# Fitting a minibinder to HypG

The surface this binder covers on HypG, a bacterial hydrogenase 2 accessory protein, combines a helix bearing acidic and hydrophobic side chains, a largely nonpolar patch of strands, and loops near both ends of the chain. The binder has 91 residues and meets this surface mainly through its first helix and first strand.

Target sequence: MCLGIPGKVVELNTKEQWAVIDCLGVRTKVYTPLVMEQIALGDFLMAHAGYAIGKIDVDEAKETLKLLEEISRNDCLF

Starting binder: GHSYYPYLILKLKKGSFKKNRDKIIRLIDLEARRMKRKEPNGRLVLEFWKGDELLKTVIVDTPEEAADAIDEFVDKLPDGEYIEISLMIVA

Folding the sequences together gives this model.
Amino acid sequence: MCLGIPGKVVELNTKEQWAVIDCLGVRTKVYTPLVMEQIALGDFLMAHAGYAIGKIDVDEAKETLKLLEEISRNDCLF
Amino acid sequence: GHSYYPYLILKLKKGSFKKNRDKIIRLIDLEARRMKRKEPNGRLVLEFWKGDELLKTVIVDTPEEAADAIDEFVDKLPDGEYIEISLMIVA
Repeated sequence: MCLGIPGKVVELNTKEQWAVIDCLGVRTKVYTPLVMEQIALGDFLMAHAGYAIGKIDVDEAKETLKLLEEISRNDCLF
Repeated sequence: GHSYYPYLILKLKKGSFKKNRDKIIRLIDLEARRMKRKEPNGRLVLEFWKGDELLKTVIVDTPEEAADAIDEFVDKLPDGEYIEISLMIVA
């Protein structure tokens, strides 16, 4: 998991406090007890060390992902 | 729990930064704007890491200043070497 990459929630378990997020095609499980807001499918999360650390505004997440994809085409930065 | 606040980690070679400078400035700007909504008095701090060794810490106020600091550091990197740069807000 690379810090600074928004991950889209594709699976959610609120009882066990985890989500599966899709980060640029890579799916990973993150634990969600640190996120104060309610999480829904399709939300974007920032994660660190296996934990979601916050929700990201959808438009900000999309712009971040676009920039990361453009950077990755030139070289690996993460 | 939350005493650290890393927001973006960049793993860069010299050539990668130079090719992507404007896009990296834009990434830093997006992160700084988001972080300033949460920490309006915070300052942007860059940490330069090689493995688990902290090599340099720089405090900056603008995305352009951050880019200049990265530029100065990567100009001194041997070709092919990576540096890991952590960006955070420190209040």

All structures and binding effects described here are computed, and none has been measured. Each variant is compared with the incumbent, the best design so far, and mutations always refer to the binder.

## Y5L/R34F

Suppose Y5L/R34F is introduced into the starting binder. What happens to binding?

Prediction: It likely improves greatly, and this variant becomes the incumbent. On the binder's first helix, R34 only grazes target M46 and E60, whereas F34 rests against target M46, I53, G54 and I56. A phenyl ring plausibly suits this nonpolar patch better than a charged group. In a binder loop, L5 reaches target H48, where Y5 had no lasting contact, and neighboring P6 gains a backbone hydrogen bond to that histidine. The gain cannot be assigned to either mutation alone.

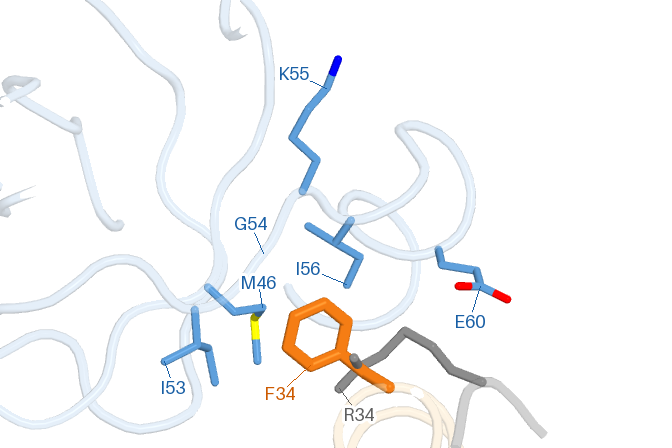
R34F, with the old side chain gray, the new one orange, and target residues including M46, I53, G54 and I56 blue. Dashes in these pictures mark polar contacts in a single prediction; the discussion ignores those that don't recur across predictions.

## V90E

If we make V90E, do we lose affinity?

Prediction: No, affinity is expected to stay about the same, and the incumbent stands. Neither valine nor glutamate engages the target steadily from this site on the binder's fourth strand. Binder L5 and P6 lose contacts with target H48, and binder M35 with target I53, at no evident cost.

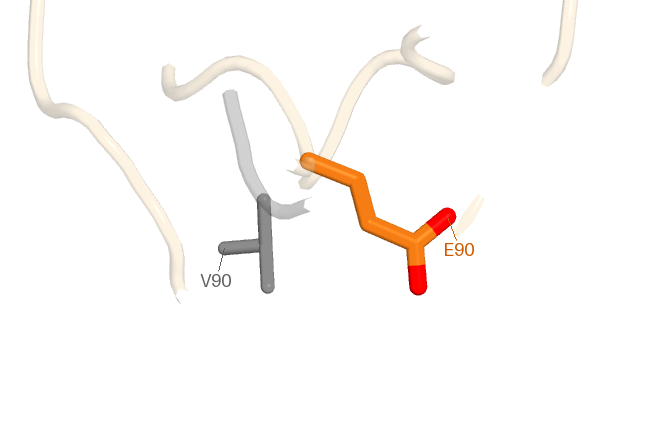
V90E, with no target residue near enough to be drawn.

## L5Y/L30Y

What does L5Y/L30Y do to binding?

Prediction: It severely impairs modelled binding and is discarded. In the incumbent, binder L5 touches target H48, while L30 on the first helix lies against target E60 and E63. The variant cannot be placed reliably on the target, so its contacts are unknown. Tyrosine may be too bulky at position 30, but the reversal at position 5 could also contribute.

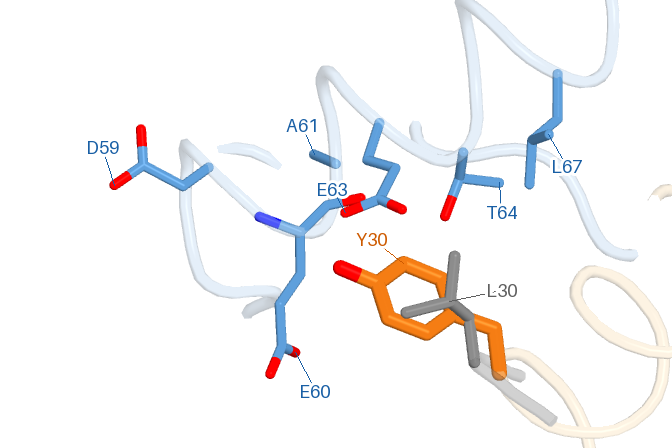
L30Y beside target residues including E60, E63, T64 and L67.

## E31D

Suppose the binder carries E31D. How does its binding change?

Prediction: It probably weakens, so E31 stays. This first-helix glutamate sits against target G4 and T64, whereas aspartate only brushes them and target M46. Hydrogen bonds from binder P6 to target H48 and from binder S16 to target N74 also disappear. Since the charge is unchanged, shorter reach is a reasonable explanation.

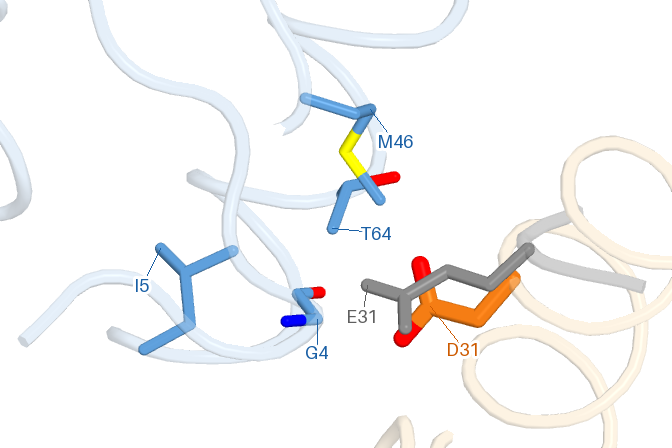
E31D with target G4, I5, M46 and T64.

## K38Q

Does K38Q cost us affinity?

Prediction: No, computed affinity rises, and K38Q joins the incumbent. The first-helix lysine donates a hydrogen bond to the backbone of target I53, while glutamine merely skims target I53 and G54. Binder P6 gains contact with target I53 but loses its hydrogen bond to target H48, and binder E31 and F34 lose touch with target T64 and I56, respectively. These contacts do not readily explain the improvement.

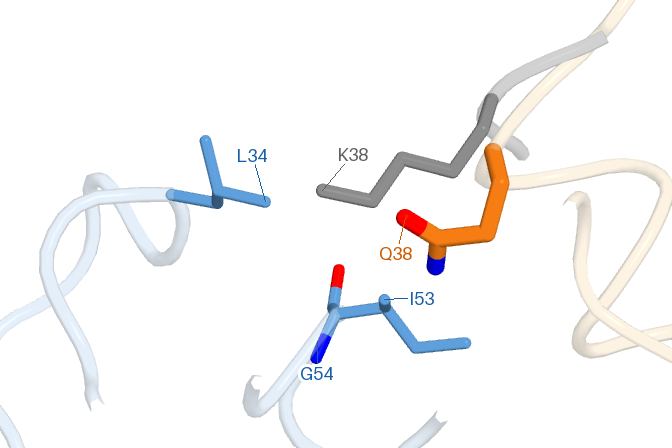
K38Q with target L34, I53 and G54.

## F34H

What effect does F34H have on binding?

Prediction: It impairs modelled binding, and F34 is retained. Histidine keeps the contacts with target M46 and G54 but loses target I53. Its smaller, more polar ring seems a poorer match for this hydrophobic patch. A new salt bridge from binder R33 to target E60 and a hydrogen bond from binder Q38 to the backbone of target I53 do not make up the difference.

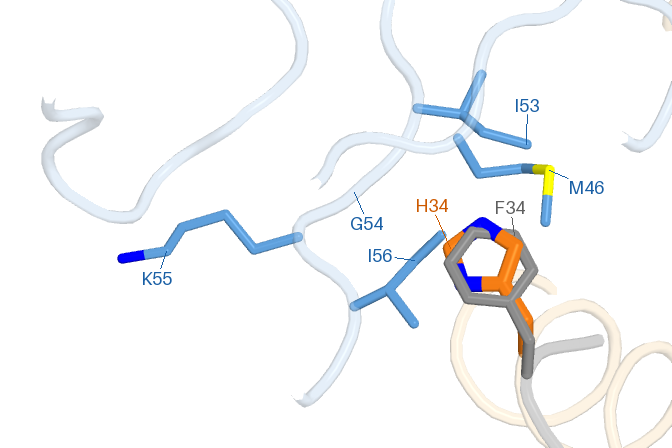
F34H with target M46, I53, G54, K55 and I56.

## R26V/F34M

Suppose R26V/F34M is introduced. What becomes of binding?

Prediction: It probably weakens sharply, leaving the incumbent in place. Both sites are on the first helix: R26 lies along target E63 and L67 and forms a salt bridge with the glutamate, while F34 covers the target's strand patch. No dependable complex emerges for the variant. Valine cannot make that salt bridge and methionine lacks a flat ring, so either change could be responsible.

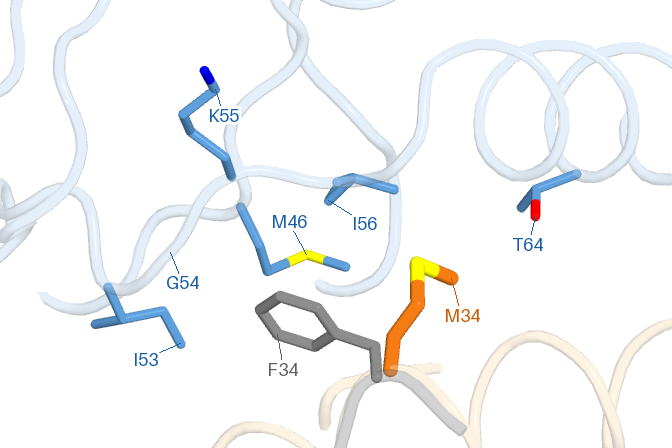
F34M among target residues including M46, I53, G54 and I56.

## L12M

If we make L12M, does affinity fall?

Prediction: No, affinity is expected to hold about level, and the incumbent is unchanged. From the binder's first strand, leucine and methionine both touch target C76, consistent with their similar size and nonpolar character. Binder R33 gains a salt bridge to target E60 without clear benefit.

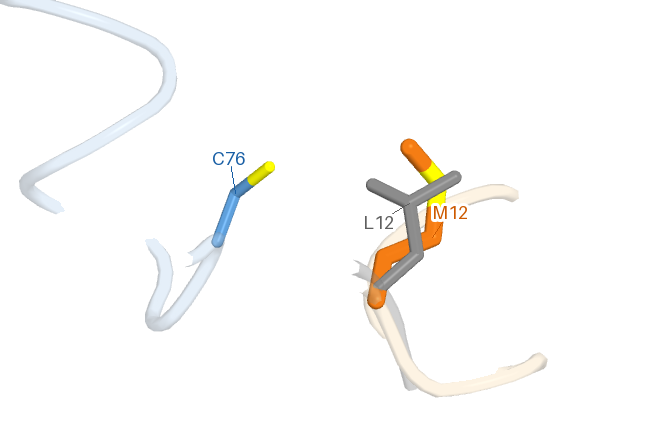
L12M beside target C76.

## S16A/K19R/V60I

What does S16A/K19R/V60I do to binding?

Prediction: It leaves computed binding essentially unchanged and is not adopted. On the first helix, A16 gives up serine's hydrogen bond to the backbone of target N74 and touches target D75. Binder R19 forms a salt bridge with that aspartate, where lysine had no steady partner. Binder loop position 60 stays out of contact. Meanwhile, binder K11 lets go of target L77, and binder N20 loses its hydrogen bond to target N74. Gains and losses may cancel.

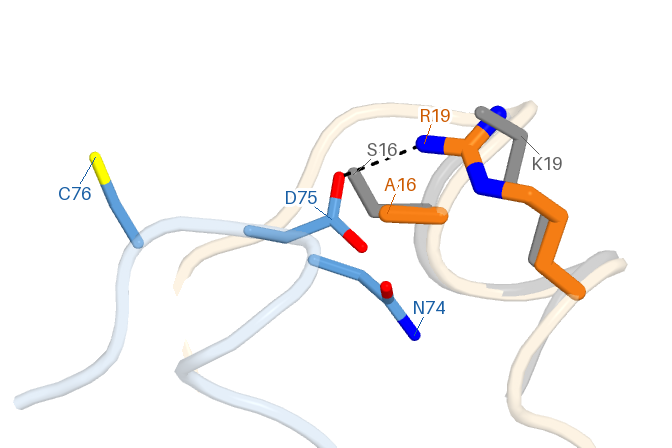
S16A/K19R with target N74, D75 and C76.

## L10R/E31Q/R37P

Suppose we introduce L10R/E31Q/R37P. How does binding respond?

Prediction: It likely becomes much weaker, and the variant is dropped. The binder shifts on the target. On its first strand, R10 settles against target L77 and F78, which leucine only grazed, and takes over binder K11's backbone hydrogen bond to target L77. On its first helix, Q31 loosens the contact with target G4, and P37 loses arginine's salt bridge to target E60. Proline may also distort the helix, although no single mutation can be blamed.

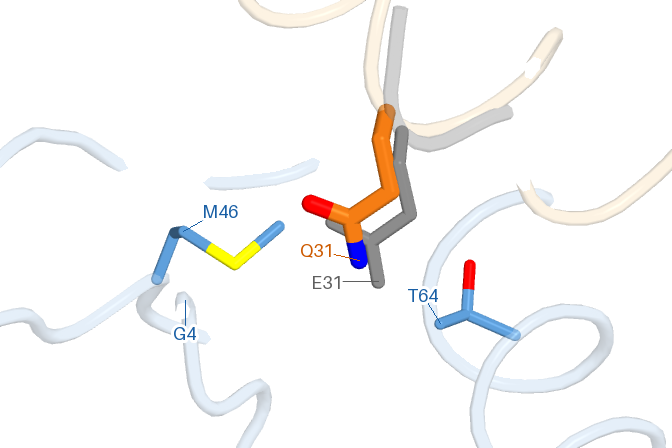
E31Q with target G4, M46 and T64.

## I70L

Do we lose affinity with I70L?

Prediction: No, modelled affinity is roughly preserved, and we keep the incumbent. Neither side chain has a lasting target contact from this site on the binder's second helix. Binder Y7 replaces P6 against target I53, apparently an even exchange.

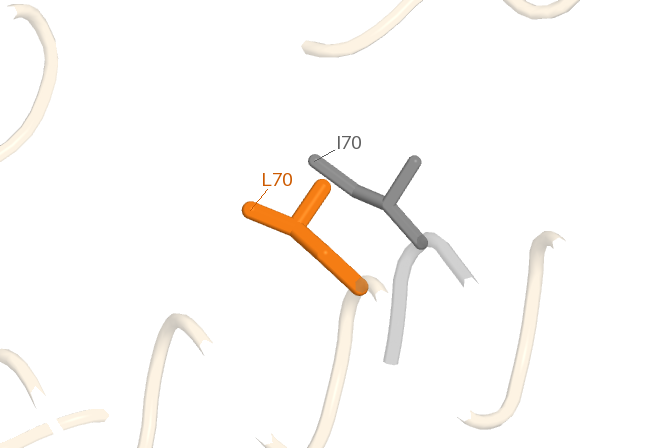
I70L, with no target residue close enough to show.

## L30K/F34L/Q38E

How does L30K/F34L/Q38E affect binding?

Prediction: It greatly impairs computed binding and is set aside. In the incumbent's first helix, L30 meets target E60, E63 and T64, F34 covers the strand patch, and Q38 skims that patch's edge. The variant has no trustworthy bound arrangement to inspect. It adds charges and removes an aromatic ring at once, so the causes cannot be separated.

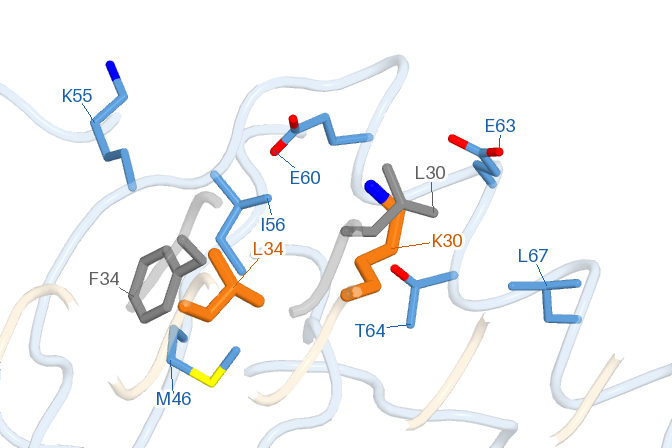
L30K/F34L with target residues including M46, I56, E60, E63 and T64.

## L30K

Suppose L30K is introduced alone. What happens to binding?

Prediction: It probably weakens drastically, so L30 stays. Lysine forms salt bridges with target E60 and E63 and, like leucine, touches target T64. However, binder R37 loses its own bridge to target E60, and binder R26 no longer lies snugly against target E63. The site appears to prefer a compact nonpolar side chain, with lysine perhaps competing for glutamates that the binder's arginines already engage.

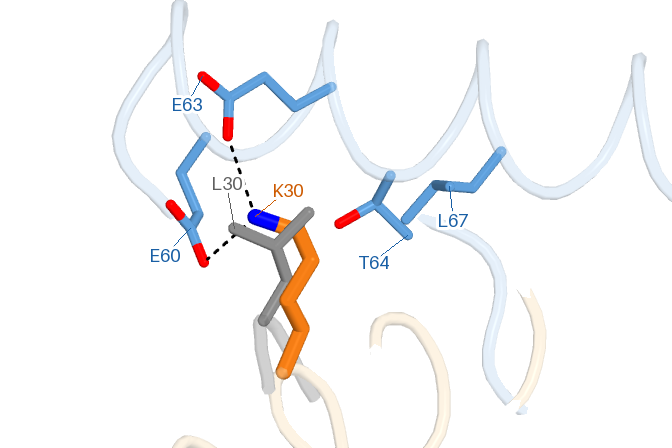
L30K with target E60, E63, T64 and L67.

## K11I

If we make K11I, is affinity lost?

Prediction: No, expected affinity hardly moves, and the incumbent keeps K11. Both residues lie against target L77 and form a backbone-to-backbone hydrogen bond with it. That bond uses no side-chain atoms, which may explain why this first-strand position tolerates such different chemistry.

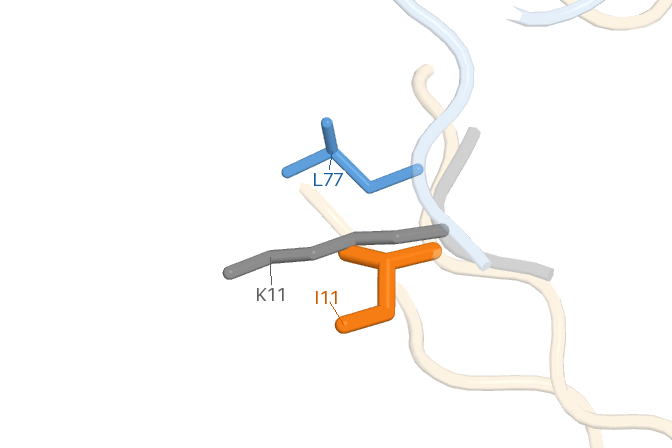
K11I beside target L77.

## L10Y/K23N

What does L10Y/K23N do to binding?

Prediction: It strongly impairs modelled binding, and neither mutation is kept. On the first strand, Y10 rests on target F78, which leucine only brushed. On the first helix, N23 still touches target L67 and I71, but a hydrogen bond replaces lysine's salt bridge to target E70. Binder I24 also loses target I71, though contacts form elsewhere. The missing charge pair is a plausible cause, but tyrosine may share the blame.

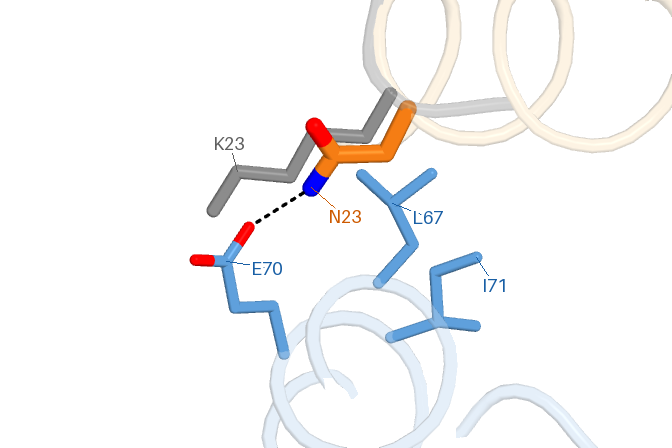
K23N with target L67, E70 and I71.

## L12M/F17Y/D29E

Suppose the binder receives L12M/F17Y/D29E. How does binding change?

Prediction: It likely improves, and this variant becomes the incumbent. Binder M12 touches target C76 as leucine did, while first-helix positions 17 and 29 have no steady target contact before or after. Binder R33 gains a salt bridge to target E60, and some packing against target I71 and L77 is lost. L12M alone gave the same bridge without a clear gain, which suggests a role for F17Y, D29E or the combination. The contacts leave the reason open.

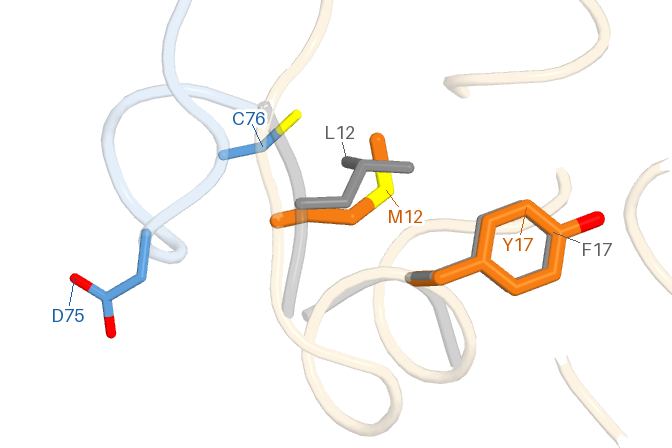
L12M/F17Y with target D75 and C76.

## K11T/R26L

If we make K11T/R26L, do we lose affinity?

Prediction: Yes, computed affinity falls steeply, and the incumbent remains. Binder T11 preserves the backbone hydrogen bond with target L77. Binder L26 still touches target L67 but loses arginine's packing and salt bridge with target E63. Because position 11 tolerates isoleucine, R26L is the likelier cause, although it is not tested alone.

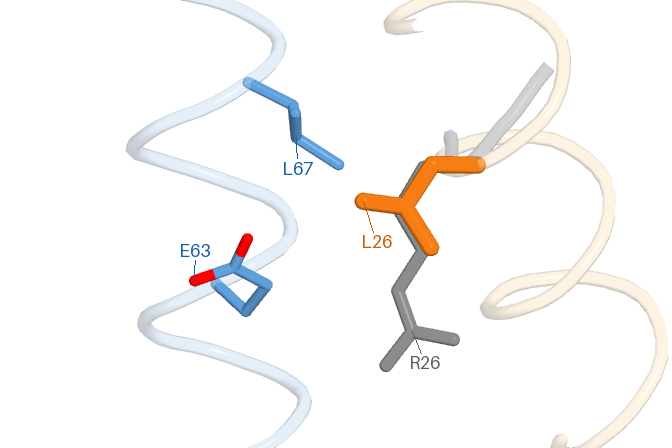
R26L with target E63 and L67.

## The resulting design

The best design overall carries Y5L/L12M/F17Y/D29E/R34F/K38Q. It is predicted to bind far better than the starting binder, and its interface is modelled with confidence.

Final binder: GHSYLPYLILKMKKGSYKKNRDKIIRLIELEARFMKRQEPNGRLVLEFWKGDELLKTVIVDTPEEAADAIDEFVDKLPDGEYIEISLMIVA

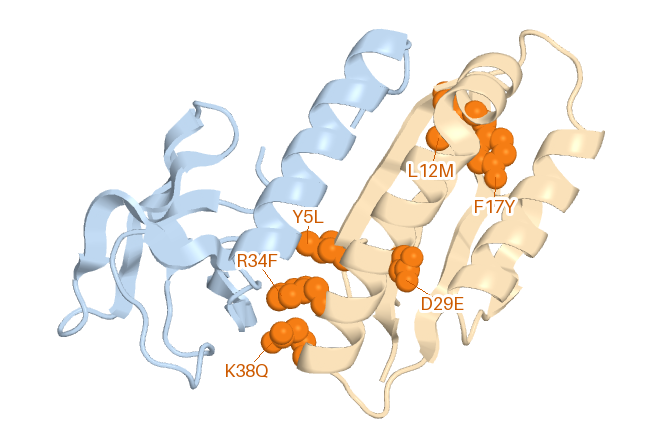
The final complex, with the target pale blue, the binder pale orange, and side chains that differ from the start as orange spheres.

## What HypG wants from a binder

The predictions favor a first helix that combines nonpolar packing with long, positively charged side chains. Single mutations give the firmest evidence: phenylalanine at binder position 34 against target M46, I53 and G54, leucine at 30 against the target helix, and glutamate at 31 reaching target G4. Glutamine is also preferred to lysine at binder position 38, for unclear reasons.

The favored charge pairs join binder K23 to target E70, binder R26 to target E63, and binder R33 and R37 to target E60. Support for keeping K23, R26 and R37 comes from combined mutations and is less direct. The binder's first strand adds backbone hydrogen bonds, from Y7 to target G4 and from K11 to target L77, and tolerates some side-chain variation at positions 11 and 12.

In the binder, the predictions argue against lysine at 30, histidine at 34 and a shorter acid at 31, and more tentatively against tyrosine at 30 or proline at 37. An added salt bridge is not enough to recommend a variant, especially when it displaces existing packing or another charge pair.